Target, mRNA interferase from Microbacteriaceae: MRRGDVVAVRPDPAEPGEASKTRPCLVVSNDGANEAATTMGRGTITIVPVTTNVANARGEFQVLVSDGEALEAMGLTSTSKVQAEQVRTVSVERLAGIRGAAPGWVMQQVDHALRFHLSL

Starting minibinder: QSPYWDSEDDYDLAALAARLNGNPRARAAFDAAVRRPGPSVDISDKLEILLNLYLNGGFDDDDARRRRRRSQ

Modelled complex:
Amino acid sequence: MRRGDVVAVRPDPAEPGEASKTRPCLVVSNDGANEAATTMGRGTITIVPVTTNVANARGEFQVLVSDGEALEAMGLTSTSKVQAEQVRTVSVERLAGIRGAAPGWVMQQVDHALRFHLSL
Amino acid sequence: QSPYWDSEDDYDLAALAARLNGNPRARAAFDAAVRRPGPSVDISDKLEILLNLYLNGGFDDDDARRRRRRSQ
């Protein structure tokens, strides 16, 4: 698992036949942190949620992905919004698999949105 | 221990960044950690520094004590 991977995240404890109930999240933690968490089998990574609710997308806080090639690379089926303003940690125990990976240009826009929103 | 939502694994880093930016002492500690000798400190590195500062108690208690209740 690397920075830029799109991972399925369970909001609650695992539910039978509920892989479609997970939500896609973009990994934004650095690869040192990612490796440490996955090697230990516990700990957290940092993610940004992805949603198909694309109404009112904010270019400064959010990245709209409508390009078919990018969506396919990310394992997304519909125009999606990467919500950088909702950046948070999650336990690696909630990870339900890798769906794909964001192209470099998506990651550059996500990095910009994170810098803009967080003022870091 | 307080009844905070961050007792779970899910830390809202946008909220933590806002707290950092409103706390000059915590922000100075963050800036010092970012300015350490070394090549690049990108946003993913800054997020780790923010999280570690929070987990080490770097900025959370004084803001609650200094809350003003006289706002309208």
């Amino acid at each position: 698992m690397r920075r830029g991977d799109v991972v399925a995240v369970r909001p609650d404890p695992a539910e039978p036949g509920e892989a479609s109930k997970t939500r896609p999240c973009l990994v934004v933690s650095n690869d040192g942190a990612n490796e440490a968490a996955t090697t230990m089998g516990r700990g957290t990574i940092t993610i940004v949620p992805v949603t198909t609710n694309v109404a009112n997308a904010r270019g400064e806080f959010q990245v709209l992905v409508s390009d078919g090639e990018a969506l396919e690379a990310m394992g997304l089926t519909s125009t999606s919004k990467v919500q950088a303003e909702q950046v948070r940690t999650v336990s690696v125990e909630r990870l339900a698999g890798i769906r794909g990976a964001a192209p470099g240009w998506v990651m550059q826009q996500v990095d910009h949105a994170l810098r803009f929103h967080l003022s870091l | 221990q307080s009844p905070y939502w961050d007792s779970e694994d899910d830390y809202d880093l946008a909220a933590l960044a806002a707290r950092l930016n409103g706390n000059p002492r915590a922000r100075a500690a963050f800036d010092a950690a970012v300015r350490r000798p070394g090549p690049s400190v990108d946003i993913s590195d800054k997020l780790e520094i923010l999280l570690n500062l929070y987990l080490n108690g770097g900025f959370d208690d004084d803001d609650a004590r200094r809350r003003r209740r006289r706002s309208q």

All structures and binding effects described here are computed predictions, not measurements.

## Design 1

D9->H and Y11->E, made in the starting minibinder as the first template, give a far poorer predicted binder. In the template, both loop residues hydrogen bond to target T89 through their backbones. The variant cannot be placed reliably on the target, so the responsible substitution is unclear.

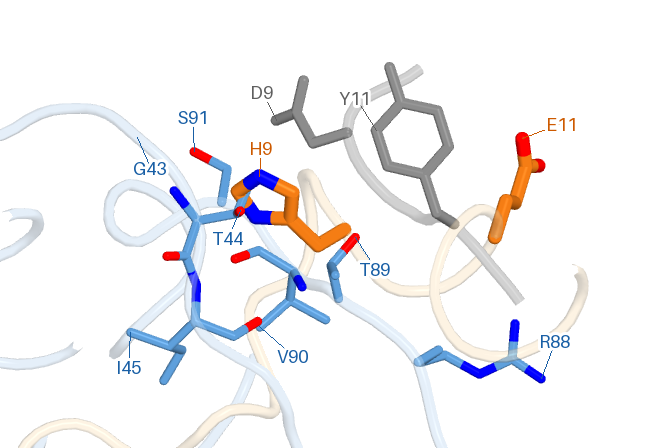
D9->H and Y11->E are overlaid on the template pose near target R88 and T89, with old side chains gray, new ones orange and target residues blue. The close-ups each come from a single predicted structure, whose polar contacts are dashed; the text goes by what most predictions agree on, which may be fewer bonds.

## Design 2

S44->D with E48->L is strongly disfavored by the calculation. In the template's third helix, S44 rests against target R3 and N30, and E48 against target A33. No dependable complex emerges to show how the added charge or the new hydrophobic side chain would fit.

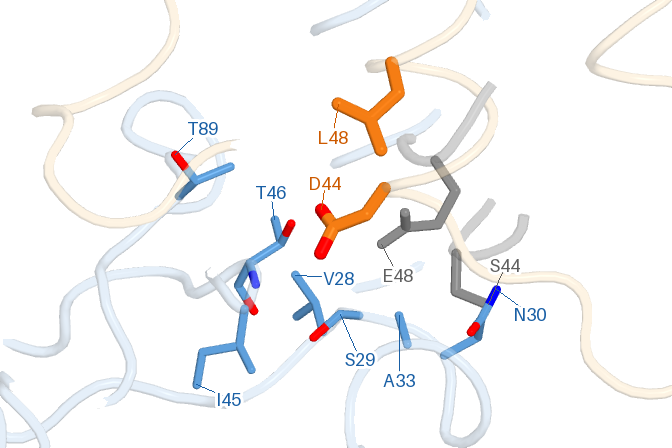
S44->D and E48->L are overlaid on the template pose beside target V28, N30 and A33.

## Design 3

The predicted effect of R27->E and F30->N is strongly negative. In the template's second helix, R27 hydrogen bonds to the backbone of target S119, and F30 lies against target L120. Charge reversal and loss of the ring could undermine both contacts, although the variant's binding mode is unresolved.

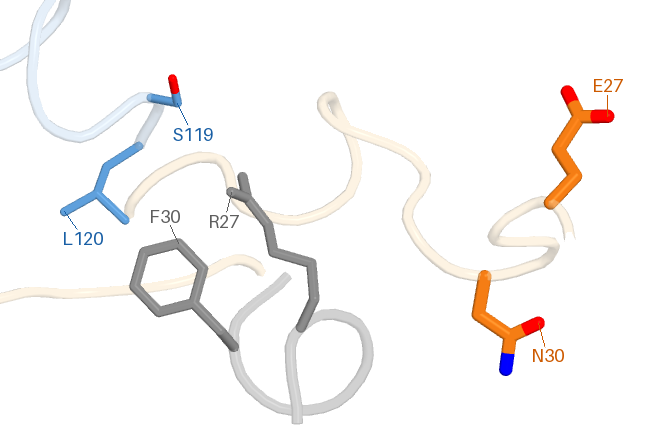
R27->E and F30->N are overlaid on the template pose near target S119 and L120.

## Design 4

L13->M and K46->R leave predicted binding essentially unchanged, and the template is retained. Binder M13 preserves the backbone hydrogen bond with target V87 while exchanging contact with target T46 for R88. Binder R46 engages target L120 as lysine does. Binder A17 and L50 also gain contact with L120, without net benefit.

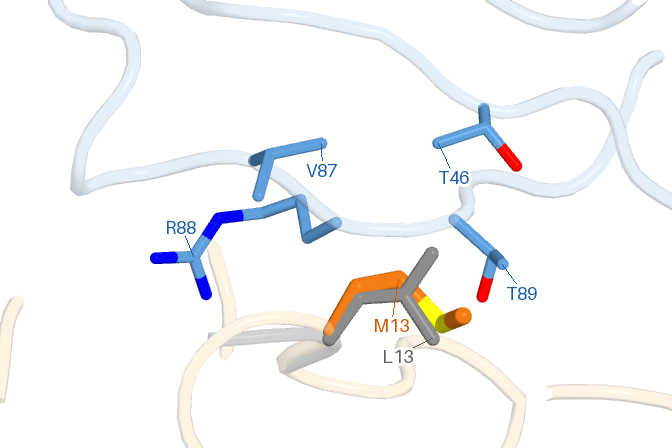
L13->M is shown with target T46, V87, R88 and T89.

## Design 5

P3->S together with E8->P is about neutral in the calculation. Neither binder loop position makes a persistent target contact before or after substitution, consistent with that result. The template stays the same.

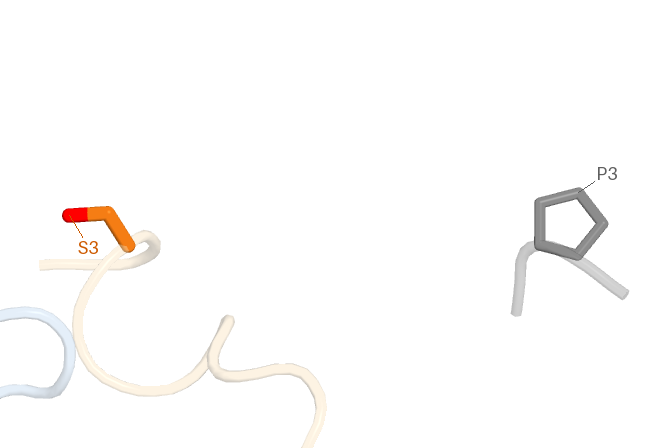
P3->S is shown with the template overlaid on the new pose and no target residue close enough to draw.

## Design 6

D9->Q and L50->F are expected to reduce affinity. Binder F50 meets target L120 more fully than leucine does, and binder A14 gains contact with target H117. However, Q9 loses the backbone hydrogen bond to target T89, and binder L13 loses contact with target T46. These losses may outweigh the added packing.

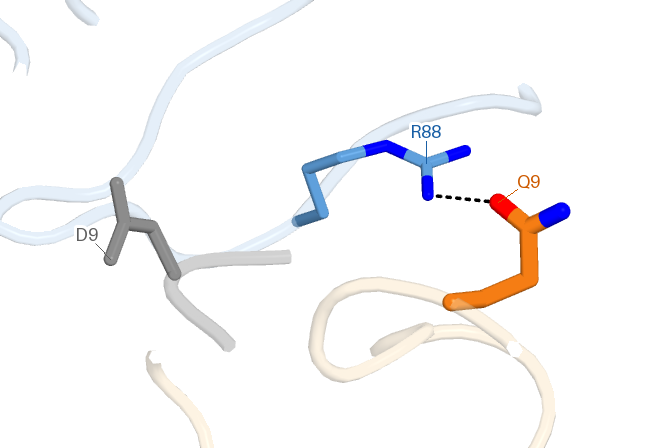
D9->Q is shown near target R88, with the template overlaid on the new pose.

## Design 7

Y4->F and D42->S yield a better predicted binder, which becomes the template. Binder Y4 has no stable target contact, whereas F4 nestles against target V9, R10, P11 and R23 and hydrogen bonds through its backbone to target R94. Removing the hydroxyl plausibly suits a patch formed by valine, proline and the aliphatic parts of arginines.

Binder S42 only grazes target N30, where D42 has no lasting contact, but nearby binder S44 gains hydrogen bonds to target R3 and the V28 backbone. Either substitution could therefore contribute.

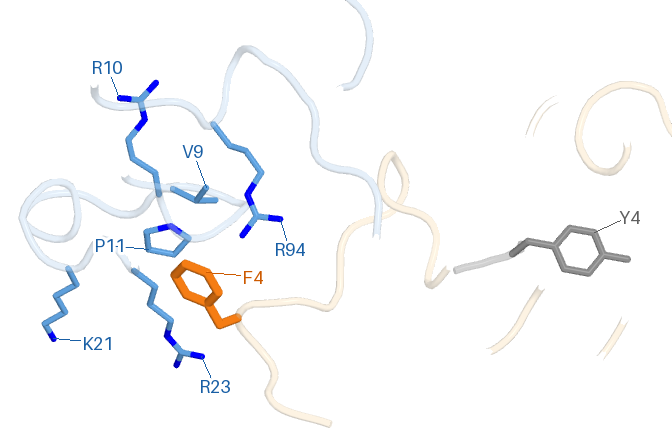
Y4->F is shown among target V9, R10, P11, R23 and R94, with the template overlaid on the new pose.

## Design 8

With S2->D and K46->R, predicted binding is improved, and both are carried forward. Binder D2 replaces serine's hydrogen bond to target R23 with a salt bridge. Binder R46 retains lysine's packing against target L120 and its hydrogen bond to that residue's backbone. The new charge pair is the likelier explanation, although it is not tested alone.

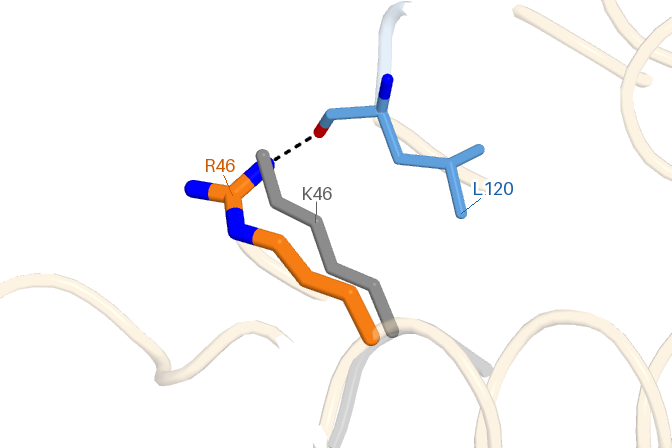
K46->R is shown beside target L120.

## Design 9

The calculation favors D9->G with D10->S, and this design becomes the template. Binder G9 gives up contact with target T44 but keeps its backbone hydrogen bond to target T89. Binder S10 trades aspartate's salt bridge with target R88 for a hydrogen bond to the T89 backbone. Binder S7 also switches hydrogen bond partner from target D12 to R94. Smaller, uncharged residues may let the loop fit the target strand better.

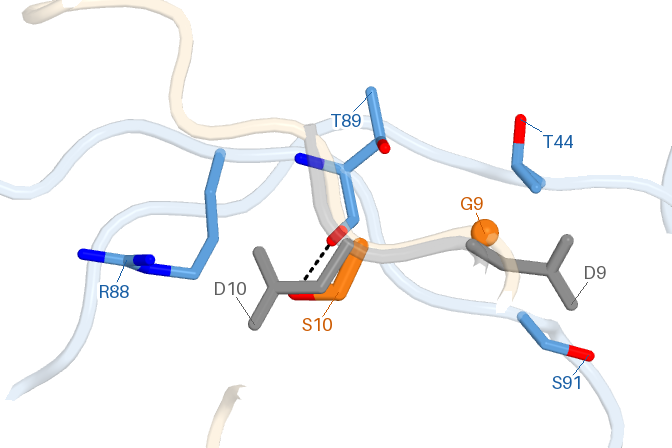
D9->G and D10->S are shown with target T44, R88, T89 and S91.

## Design 10

W5->F and E8->P have little predicted effect and are not adopted. Like tryptophan, binder F5 sits against target C25, I47, P49 and R88, although it exchanges target V9 for V90. Binder position 8 remains peripheral. This largely hydrophobic patch appears to accept either aromatic ring.

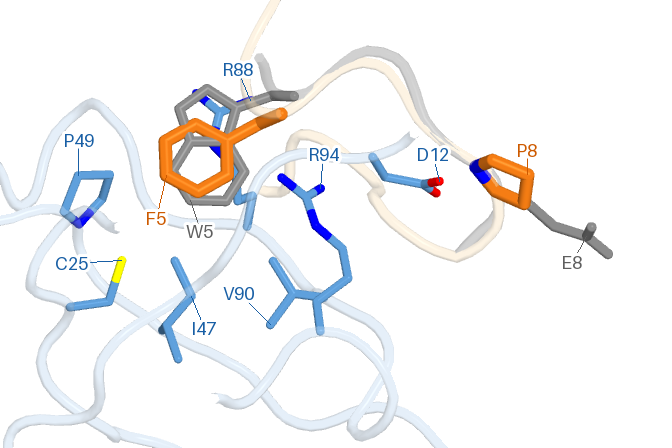
W5->F and E8->P are shown with target D12, C25, I47, P49, R88 and V90.

## Design 11

F4->E and S42->Y are expected to reduce affinity sharply. The variant has no reliable bound arrangement. Glutamate puts a charge where binder F4 covers target V9 and P11, while tyrosine adds bulk where binder S42 just brushes target R115. Either change could disturb the interface.

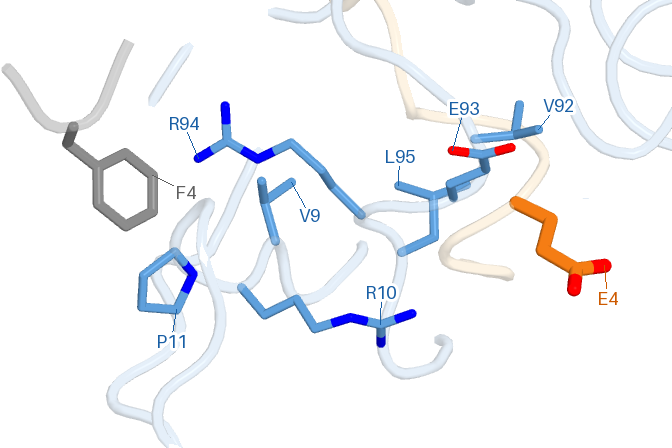
F4->E is overlaid on the template pose near target V9, R10, P11 and R94.

## Design 12

Combining F4->I with S10->E produces a poorer predicted binder. Binder I4 keeps contact with target P11 and the backbone hydrogen bond to target R94, but loses target V9, R10 and R23. Binder E10 exchanges the hydrogen bond to the target T89 backbone for one to the S91 backbone and forms a salt bridge with R94. These gains apparently do not offset the lost contacts.

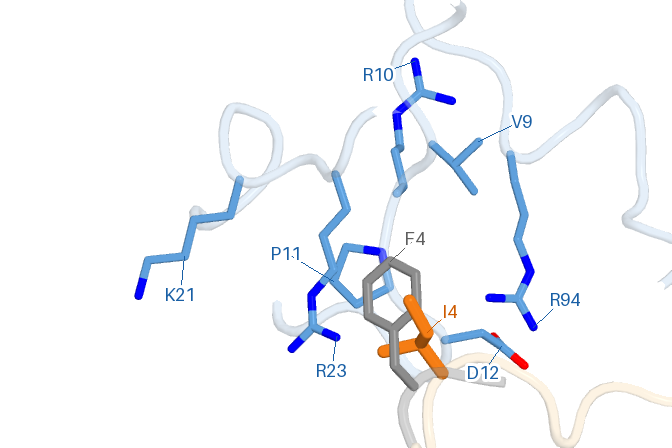
F4->I is shown among target V9, R10, P11, R23 and R94.

## Design 13

For L13->M and A17->I, the predicted effect is negative. Both first-helix positions keep their partners: target V87, R88 and T89 for M13, and target L118 and L120 for I17. Binder W5 loses contact with target V9, while binder N21 and R46 gain contacts with target S119 and R115, respectively. These mixed changes do not clearly explain the result.

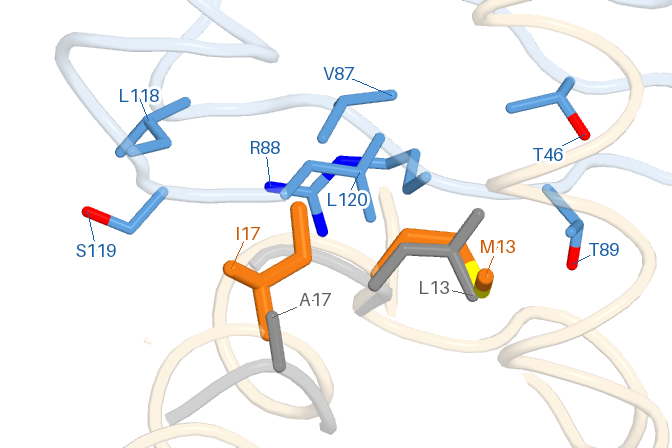
L13->M and A17->I are shown with target V87, R88, T89, L118 and L120.

## Design 14

Under F4->G and A14->E, predicted binding is greatly reduced. Binder G4 loses all the persistent contacts of phenylalanine, including the backbone hydrogen bond to target R94. Binder E14 engages target E85, H117 and L118 more closely than alanine and hydrogen bonds to H117. Loss of the ring is a plausible cause, but placing a carboxylate near target E85 may also be costly.

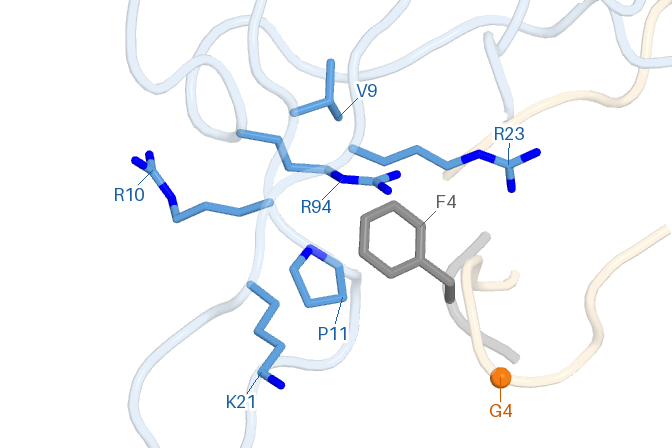
F4->G is shown with target V9, R10, P11, R23 and R94.

## Design 15

F4->L paired with E48->A is disfavored by the calculation. Binder L4 retains only a glancing contact with target R23, and A48 loses glutamate's marginal contact with target A33. The greater loss of contact is at position 4, suggesting that hydrophobicity alone cannot replace the flat phenyl ring.

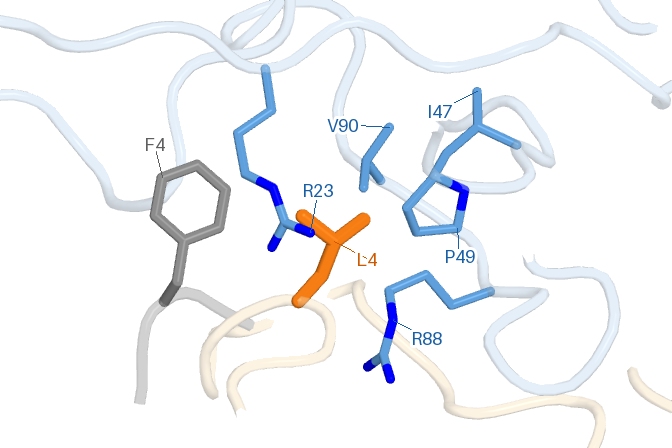
F4->L is shown near target R23, I47, P49 and R88, with the template overlaid on the new pose.

## Design 16

Y11->F and L13->Y make a much poorer predicted binder. Both binder residues keep their backbone pairing, with target T89 and V87 respectively, and Y13 adds packing and a hydrogen bond to target T46. Elsewhere, binder R46 and E48 gain contacts, while binder S7 loses its hydrogen bond to target R94. The larger Y13 might strain the fit, but the contacts do not account for so large an effect.

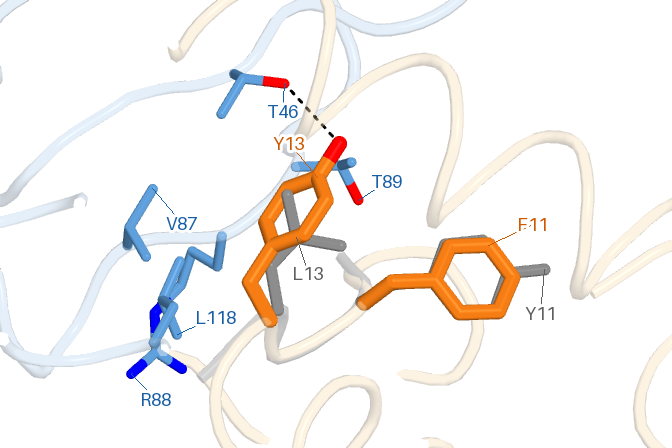
Y11->F and L13->Y are shown with target T46, V87, R88 and T89.

## Design 17

L13->N and R46->M have a large negative predicted effect, and no trustworthy placement is obtained. Asparagine introduces a polar group where binder L13 lies along target V87, R88 and T89. Methionine removes a positive charge near target R115, but its side chain cannot donate a hydrogen bond to the target L120 backbone. The two effects cannot be separated.

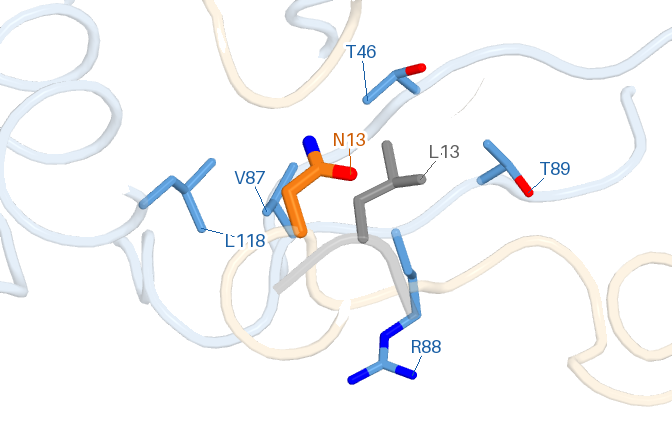
L13->N is overlaid on the template pose near target T46, V87, R88 and T89.

## What the predictions favor

Design 9 is the best overall and a far better predicted binder than the start. It carries S2->D, Y4->F, D9->G, D10->S, D42->S and K46->R.

Final sequence: QDPFWDSEGSYDLAALAARLNGNPRARAAFDAAVRRPGPSVSISDRLEILLNLYLNGGFDDDDARRRRRRSQ

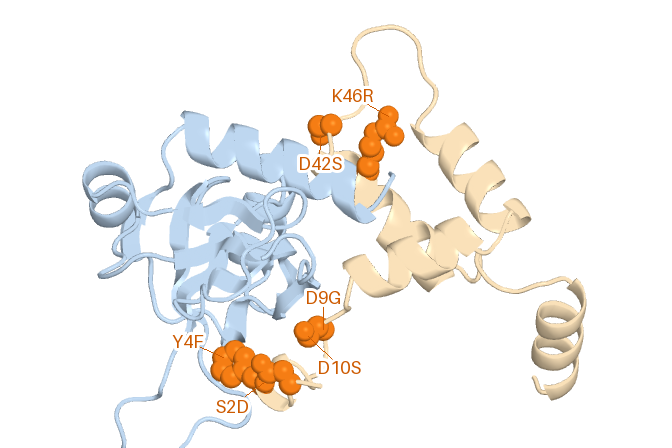
The final complex is shown with the target pale blue, the binder pale orange and side chains that differ from the start as orange spheres.

In the binder's N-terminal loop, the predictions favor an acidic residue at position 2 facing target R23, phenylalanine at position 4 against target V9, R10 and P11, and tryptophan or phenylalanine at position 5 against target C25, I47 and P49. Small, neutral residues are favored together at positions 9 and 10, next to the backbone pairing of binder Y11 and L13 with target T89 and V87. Position 13 suits a medium-sized aliphatic side chain.

In the helices, the favored design surrounds target L114, L118 and L120 with the binder's nonpolar A17, F30, I43 and L47. Binder N21, R27 and R46 hydrogen bond to the target's C-terminal backbone, while binder S44 and D45 provide polar contacts to target R3, V28 and N30.

The calculations argue against replacing binder F4 with aliphatic, acidic or glycine residues, placing tyrosine or asparagine at position 13, and stripping hydrogen bond donors or aromatic packing from around the target's C-terminus. Each of these preferences is inferred from paired substitutions.